# Side-chain changes in a minibinder against 3-dehydroquinate dehydratase

The target was a Bacteroidota 3-dehydroquinate dehydratase, an enzyme of the shikimate pathway. The site lay mostly near its C-terminus, where a strand, a helix and adjoining loops presented aromatic and aliphatic side chains among charged ones.

Target sequence: MSEKRFHIAIVNGPNLNLLGKREPEIYGTMPFEEYLPMLRSKYEDIEIDYYQSNHEGDLIDYLQQTDEREEVVGIVLNAGGYTHTSIALRDTVAAISKRVIEVHISDPRKRESFRAISYLSDVVAATFSGYLLLGYDMGIDYLLFSDRK

Starting binder, 68 residues: RTEREEEIMLKMQEIYQLIIRRRRRGEISDEELKENLQKLFEIVEMFDEGKDLDEIEEKVEELLEELQ

Computed backbone of the complex, before any changes:
Amino acid sequence: MSEKRFHIAIVNGPNLNLLGKREPEIYGTMPFEEYLPMLRSKYEDIEIDYYQSNHEGDLIDYLQQTDEREEVVGIVLNAGGYTHTSIALRDTVAAISKRVIEVHISDPRKRESFRAISYLSDVVAATFSGYLLLGYDMGIDYLLFSDRK
Amino acid sequence: RTEREEEIMLKMQEIYQLIIRRRRRGEISDEELKENLQKLFEIVEMFDEGKDLDEIEEKVEELLEELQ
Repeated sequence: MSEKRFHIAIVNGPNLNLLGKREPEIYGTMPFEEYLPMLRSKYEDIEIDYYQSNHEGDLIDYLQQTDEREEVVGIVLNAGGYTHTSIALRDTVAAISKRVIEVHISDPRKRESFRAISYLSDVVAATFSGYLLLGYDMGIDYLLFSDRK
Repeated sequence: RTEREEEIMLKMQEIYQLIIRRRRRGEISDEELKENLQKLFEIVEMFDEGKDLDEIEEKVEELLEELQ
């Protein structure tokens, strides 16, 4: 039973495919395609699924489809700019049964004032904001080791 | 975000890395890993909810001291 493979889905929204390529103060210095193998190596006992899209509907559809998969323990979501604008994505997160952990690489409150509000923060199980890429590790560990819903 | 809050965030990151390092070195059990991470995540939640910074700092220092 402990040999059963559970999944955690990492979902990256708009422009997060630019990590390590542009605006290092915002997107960091390492592409996510380089970080993902490091996460998979660290968490050998689970399967990490990865999805990235710039499109709101794609993210919504992926979240709904992922919610139907019994092997998925939870979801780590960095919605990018949709964090601050998308009620539709918020409503998706509120409607699905899997726990969603919100991640922001940089602290959006230190950027433009219009980034101070997250439409996701009160419908996710936890938020890790401003921890750079480590927020993904913390989000995974939250899903693995926190009993909170 | 104030300088005090930034210092708290840096300490929470230090605590996380210390927990993971001790687990990697075999210095803590799976149960201790879970307990320490749960304590840290409670502090992170308090911080994100804007709870009293004096209380948050106290919990951060207690947890950091426990981990040495």

All structures and outcomes here were predicted computationally, and none was measured.

On the binder's first helix, Met9 and Gln13 lay against target Tyr131, while Tyr16 reached the target helix around Asp141. On its second helix, Leu33, Lys34 and Leu37 gathered around target Phe145, and Phe41 and Val44 met target Phe128.

## Candidate 1: glutamate 6 to arginine, leucine 33 to arginine

With these two arginines, the candidate ranked lower than the starting design. Binder Glu6 had formed a salt bridge with target Lys110, whereas Arg6 put a positive charge beside that lysine. Binder Arg33 also gave up most of leucine's contact with target Phe145. Either loss could have been responsible.

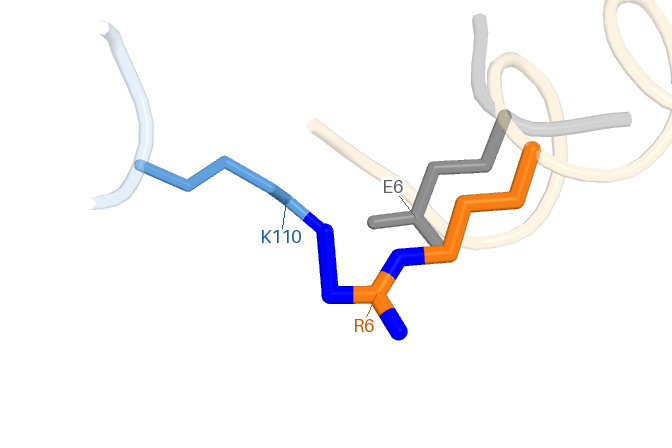
Glutamate 6 to arginine beside target Lys110, with the old side chain gray, the new one orange and the target's residues blue. Only one of the repeated predictions is pictured each time, with dashes for its possible hydrogen bonds; only those that persist from model to model count as bonds in the text.

## Candidate 2: tyrosine 16 to histidine

Histidine at position 16 made the modelled interaction much weaker. The tyrosine had hydrogen-bonded to target Lys42 and Asp141 while resting against Leu134, Asp137, Met138 and Asp141. Histidine kept the Asp141 bond but packed against only Asp137 and Met138, suggesting that its smaller ring covered too little of the target helix.

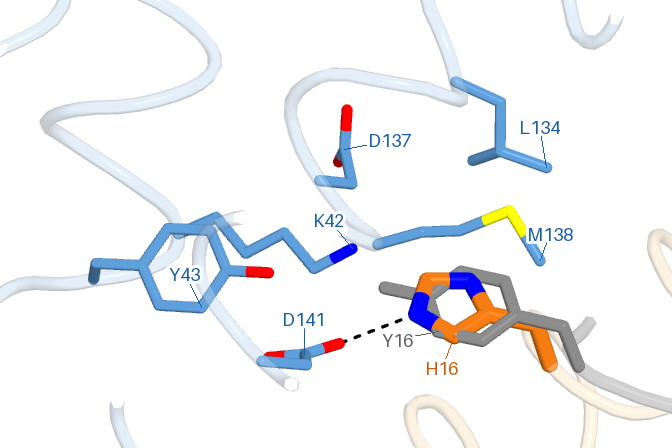
Tyrosine 16 to histidine among target Lys42, Leu134, Asp137, Met138 and Asp141.

## Candidate 3: glutamate 45 to leucine

The ranking hardly moved with leucine at position 45, and the change was not kept. This second-helix position traded a salt bridge with target Arg148 for packing against Ala126, Tyr142 and Arg148. The added nonpolar contact apparently made up for the lost charge pair.

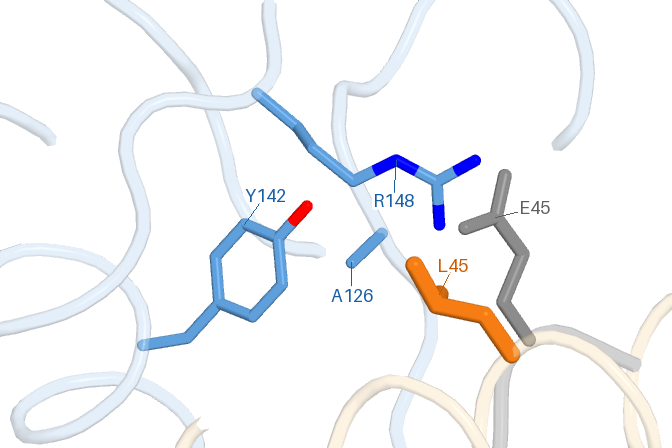
Glutamate 45 to leucine near target Ala126, Tyr142 and Arg148.

## Candidate 4: tyrosine 16 to phenylalanine, glutamine 38 to asparagine

This pair ranked about level with the starting design, which stayed the best. Binder Phe16 lost both hydrogen bonds but retained all of tyrosine's packing. Binder Asn38 kept glutamine's bond to the target's Phe145 backbone, added one to the Asp147 backbone and touched Ser146. Ring coverage therefore seemed more important than the hydroxyl, although the two changes could have offset each other.

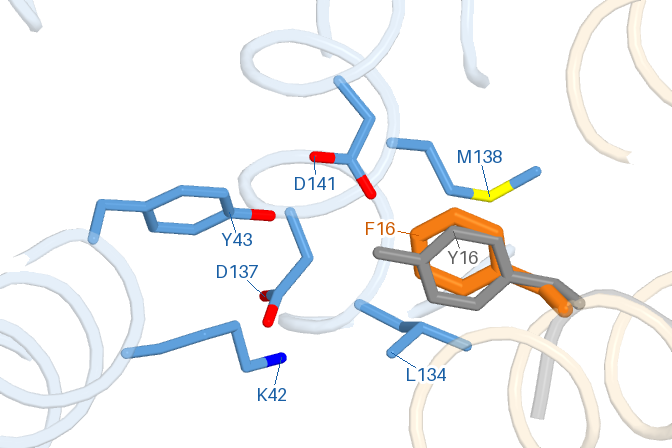
Tyrosine 16 to phenylalanine among target Lys42, Leu134, Asp137, Met138 and Asp141.

## Candidate 5: isoleucine 20 to leucine, leucine 37 to valine

Together these changes ranked far lower. Binder position 20 only grazed the target with either side chain, while Val37 still met target Phe145 but no longer reached Asp141. Binder Tyr16 also exchanged its bond to target Lys42 for bonds to the Asp137 and Met138 backbone. This candidate alone could not separate the effects.

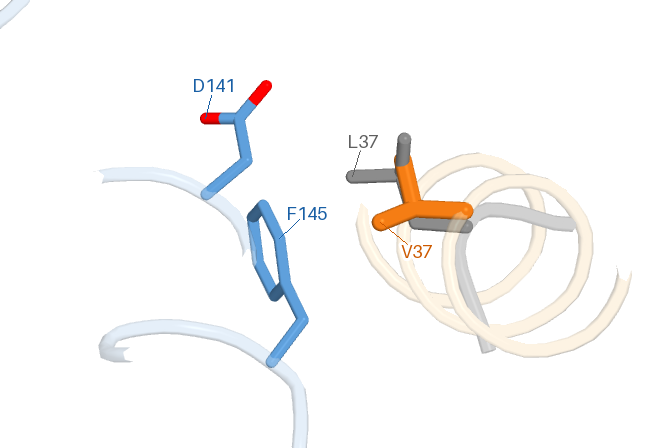
Leucine 37 to valine beside target Asp141 and Phe145.

## Candidate 6: glutamate 45 to asparagine

The modelled interaction weakened with asparagine at position 45. The salt bridge to target Arg148 disappeared, and the short, neutral side chain merely brushed Ala126, Tyr142 and Arg148. Taken with the leucine result, this suggested that the position needed either a charge partner or substantial packing.

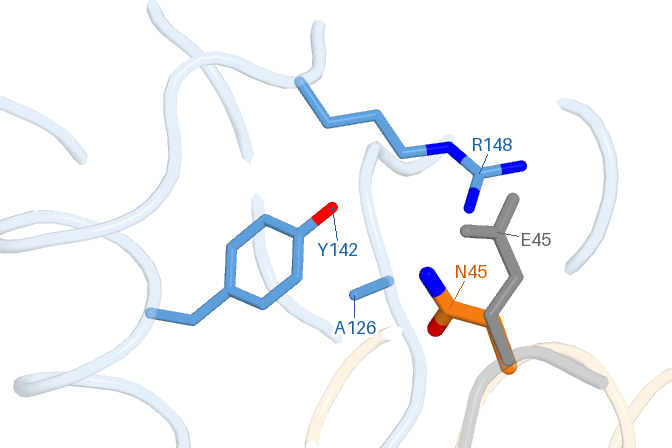
Glutamate 45 to asparagine near target Ala126, Tyr142 and Arg148.

## Candidate 7: leucine 37 to valine

On its own, valine at position 37 ranked far below the starting design. Leucine had spanned target Asp141 and Phe145, but valine, one carbon shorter, reached only Phe145. Being hydrophobic was apparently insufficient without that reach, and this change alone could account for the drop in candidate 5.

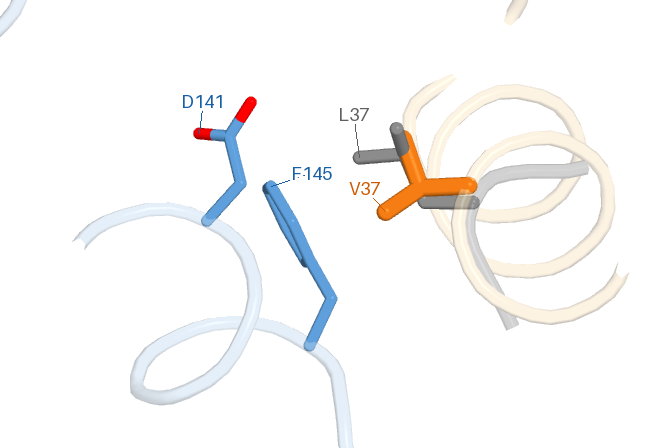
Leucine 37 to valine with target Asp141 and Phe145.

## Candidate 8: methionine 9 to lysine, tyrosine 16 to histidine

A much weaker modelled interaction followed these two changes. Binder Lys9 left target Gly130, stayed against Tyr131, bonded to the Ser129 backbone and formed a salt bridge with Asp107, while binder Arg1 lost its own bridge to that aspartate. Binder His16 again covered less surface, and Lys34 and Gln38 lost contacts with target Phe145. The new polar contacts did not rescue a design carrying histidine.

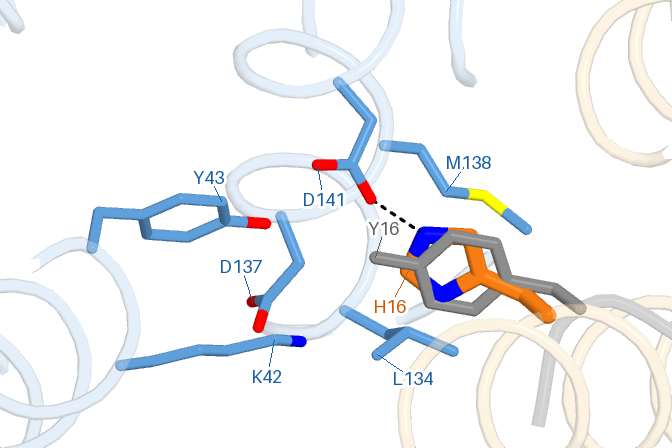
Tyrosine 16 to histidine with target Lys42, Leu134, Asp137, Met138 and Asp141.

## Candidate 9: glutamine 13 to methionine

Methionine at position 13 strengthened the modelled interaction, making this the best design so far and the basis for subsequent changes. Glutamine had touched only target Tyr131, whereas methionine lay against both Tyr131 and Leu134. Binder Met12 also came into contact with Tyr131. A flexible, nonpolar side chain plausibly suited this hydrophobic patch better than an amide, which is costly to remove from water.

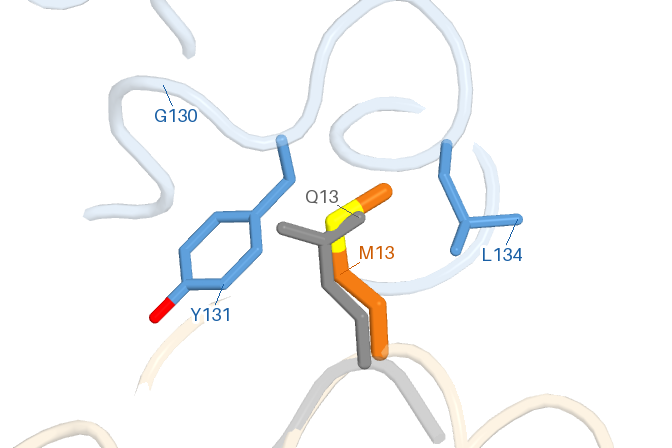
Glutamine 13 to methionine beside target Gly130, Tyr131 and Leu134.

## Candidate 10: arginine 1 to tryptophan, glutamate 6 to lysine

This combination ranked far below the best design so far. The binder could not be placed reliably, so its new contacts were unknown. Previously, binder Arg1 had paired with target Asp107, and binder Glu6 with target Lys110. Removing one charge and reversing the other probably disrupted that complementary arrangement.

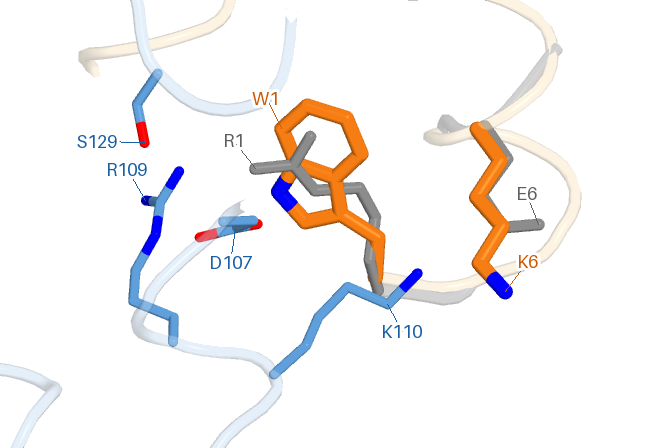
Arginine 1 to tryptophan and glutamate 6 to lysine, laid onto the earlier design's pose near target Asp107, Arg109, Lys110 and Ser129.

## Candidate 11: glutamine 38 to asparagine, valine 44 to leucine

These changes left the modelled interaction essentially unchanged and were set aside. Binder Asn38 added a backbone hydrogen bond to target Asp147 and packing along that loop, while Leu44 touched the same target residues as valine, Phe128 and Tyr131. Binder Met12 lost target Tyr131, and binder Phe41 exchanged target Met138 for Ser146, so gains and losses may have cancelled.

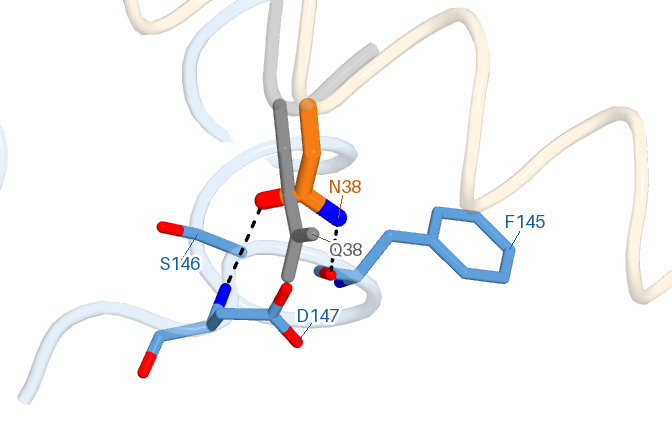
Glutamine 38 to asparagine beside target Phe145, Ser146 and Asp147.

## Candidate 12: tyrosine 16 to histidine

Tried with binder Met13 present, histidine 16 ranked lower than the best design so far. It again lost the bond to target Lys42 and the packing against Leu134 and Asp141, although binder Ile20 now touched Lys42. The penalty was milder than before, perhaps because Met13 also covered Leu134.

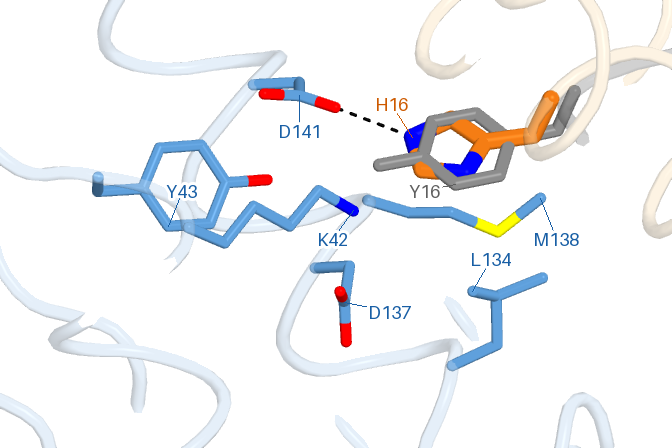
Tyrosine 16 to histidine near target Lys42, Leu134, Asp137, Met138 and Asp141.

## Candidate 13: leucine 37 to glutamate

Glutamate at position 37 sent the ranking sharply lower. No dependable binding pose emerged, leaving only the earlier structure to reason from. There leucine had rested on target Asp141 and Phe145, so a carboxylate would probably have replaced nonpolar packing with repulsion from Asp141.

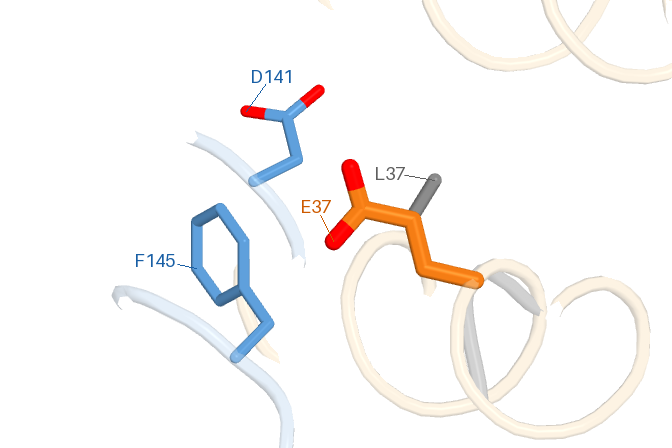
Leucine 37 to glutamate, laid onto the earlier design's pose beside target Asp141 and Phe145.

## Candidate 14: tyrosine 16 to aspartate, lysine 34 to methionine

The modelled interaction got weaker with this pair. Binder Asp16 retained packing only with target Met138 and brought a negative charge close to Asp141. Binder Met34 stayed against target Phe145 but could not keep lysine's salt bridge with Asp147, and binder Gln38 lost its backbone bond. Both changes removed plausible attractions, so neither could be blamed alone.

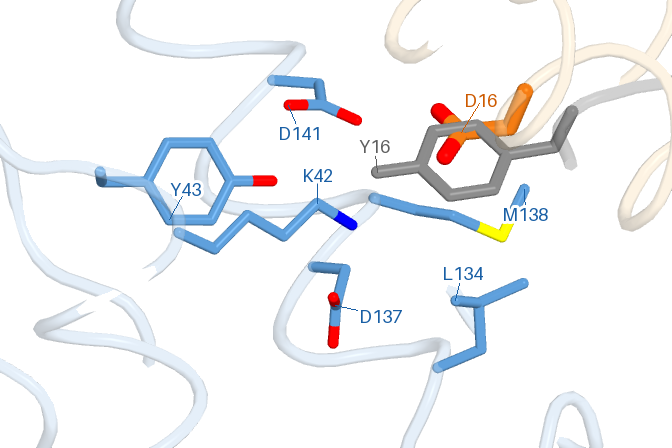
Tyrosine 16 to aspartate among target Lys42, Leu134, Asp137, Met138 and Asp141.

## Candidate 15: glutamine 38 to asparagine, aspartate 48 to asparagine

With two asparagines, the candidate ranked higher and became the best design so far. Binder Asn38 bonded to the target backbone at Asp147 as well as Phe145. Binder Asp48 had scarcely reached target Arg109 and Thr127, but Asn48 hydrogen-bonded to the Thr127 backbone; unlike a carboxylate, an amide can donate such bonds. Earlier pairs containing Asn38 had been neutral, hinting at a role for Asn48, but neither change was tested alone.

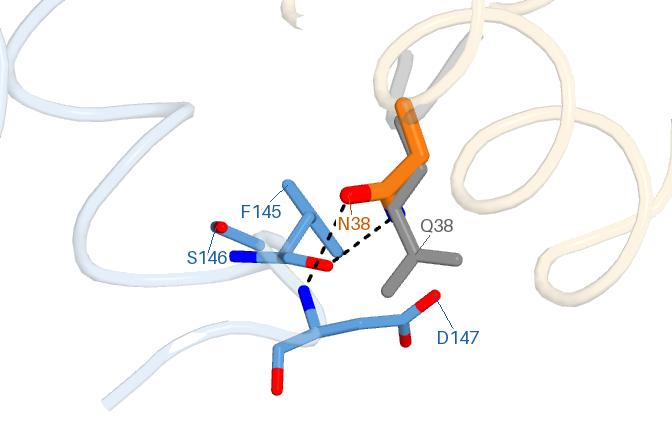
Glutamine 38 to asparagine with target Phe145, Ser146 and Asp147.

## Candidate 16: methionine 9 to tryptophan

Tryptophan at position 9 greatly weakened the modelled interaction. Methionine had fitted against target Gly130 and Tyr131, whereas tryptophan met Phe128 in a shifted pose. Binder Arg1 and Glu6 lost their bridges to target Asp107 and Lys110, although Glu6 found Arg109. The bulky ring probably could not fit where methionine had lain.

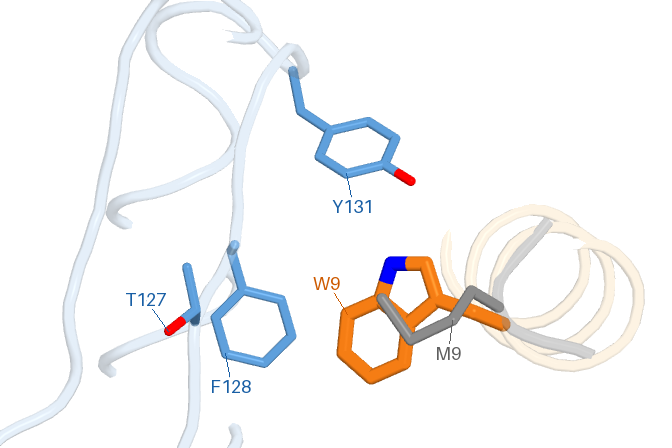
Methionine 9 to tryptophan near target Thr127, Phe128 and Tyr131, with the old binder laid onto the new pose.

## The final design

Candidate 15 was the best overall, carrying glutamine 13 to methionine, glutamine 38 to asparagine and aspartate 48 to asparagine. It ranked above the start, and its interface was predicted with confidence.

Final sequence: RTEREEEIMLKMMEIYQLIIRRRRRGEISDEELKENLNKLFEIVEMFNEGKDLDEIEEKVEELLEELQ

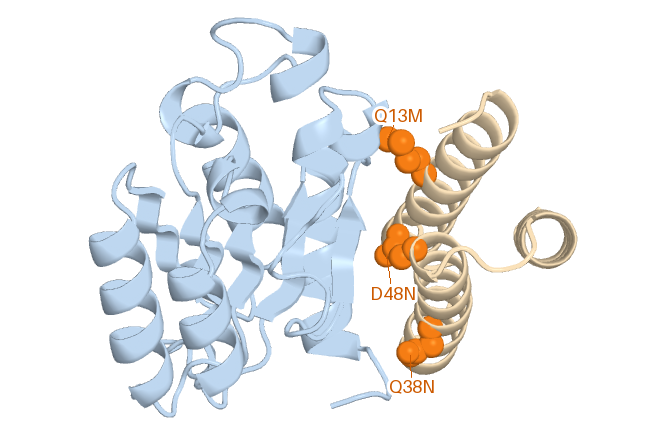
The whole final complex, with the target pale blue, the binder pale orange and side chains that differ from the start as orange spheres.

## What this target wants from a binder

The predictions favored a large aromatic ring at binder position 16 and leucine at 37, both meeting the target helix around Asp141. Methionine at 13 extended nonpolar coverage across target Tyr131 and Leu134. Binder Phe41 also sat in the interface, but was never varied.

Around that center, the predictions favored keeping binder Arg1 and Glu6 opposite target Asp107 and Lys110, and pairing asparagines at 38 and 48 to bond with the target backbone. Binder position 45 accepted either glutamate for a salt bridge or leucine for packing.

They disfavored histidine at binder position 16, a shorter or acidic side chain at 37, tryptophan at 9 and asparagine at 45, along with combinations that put aspartate at 16 or a positive charge at 6.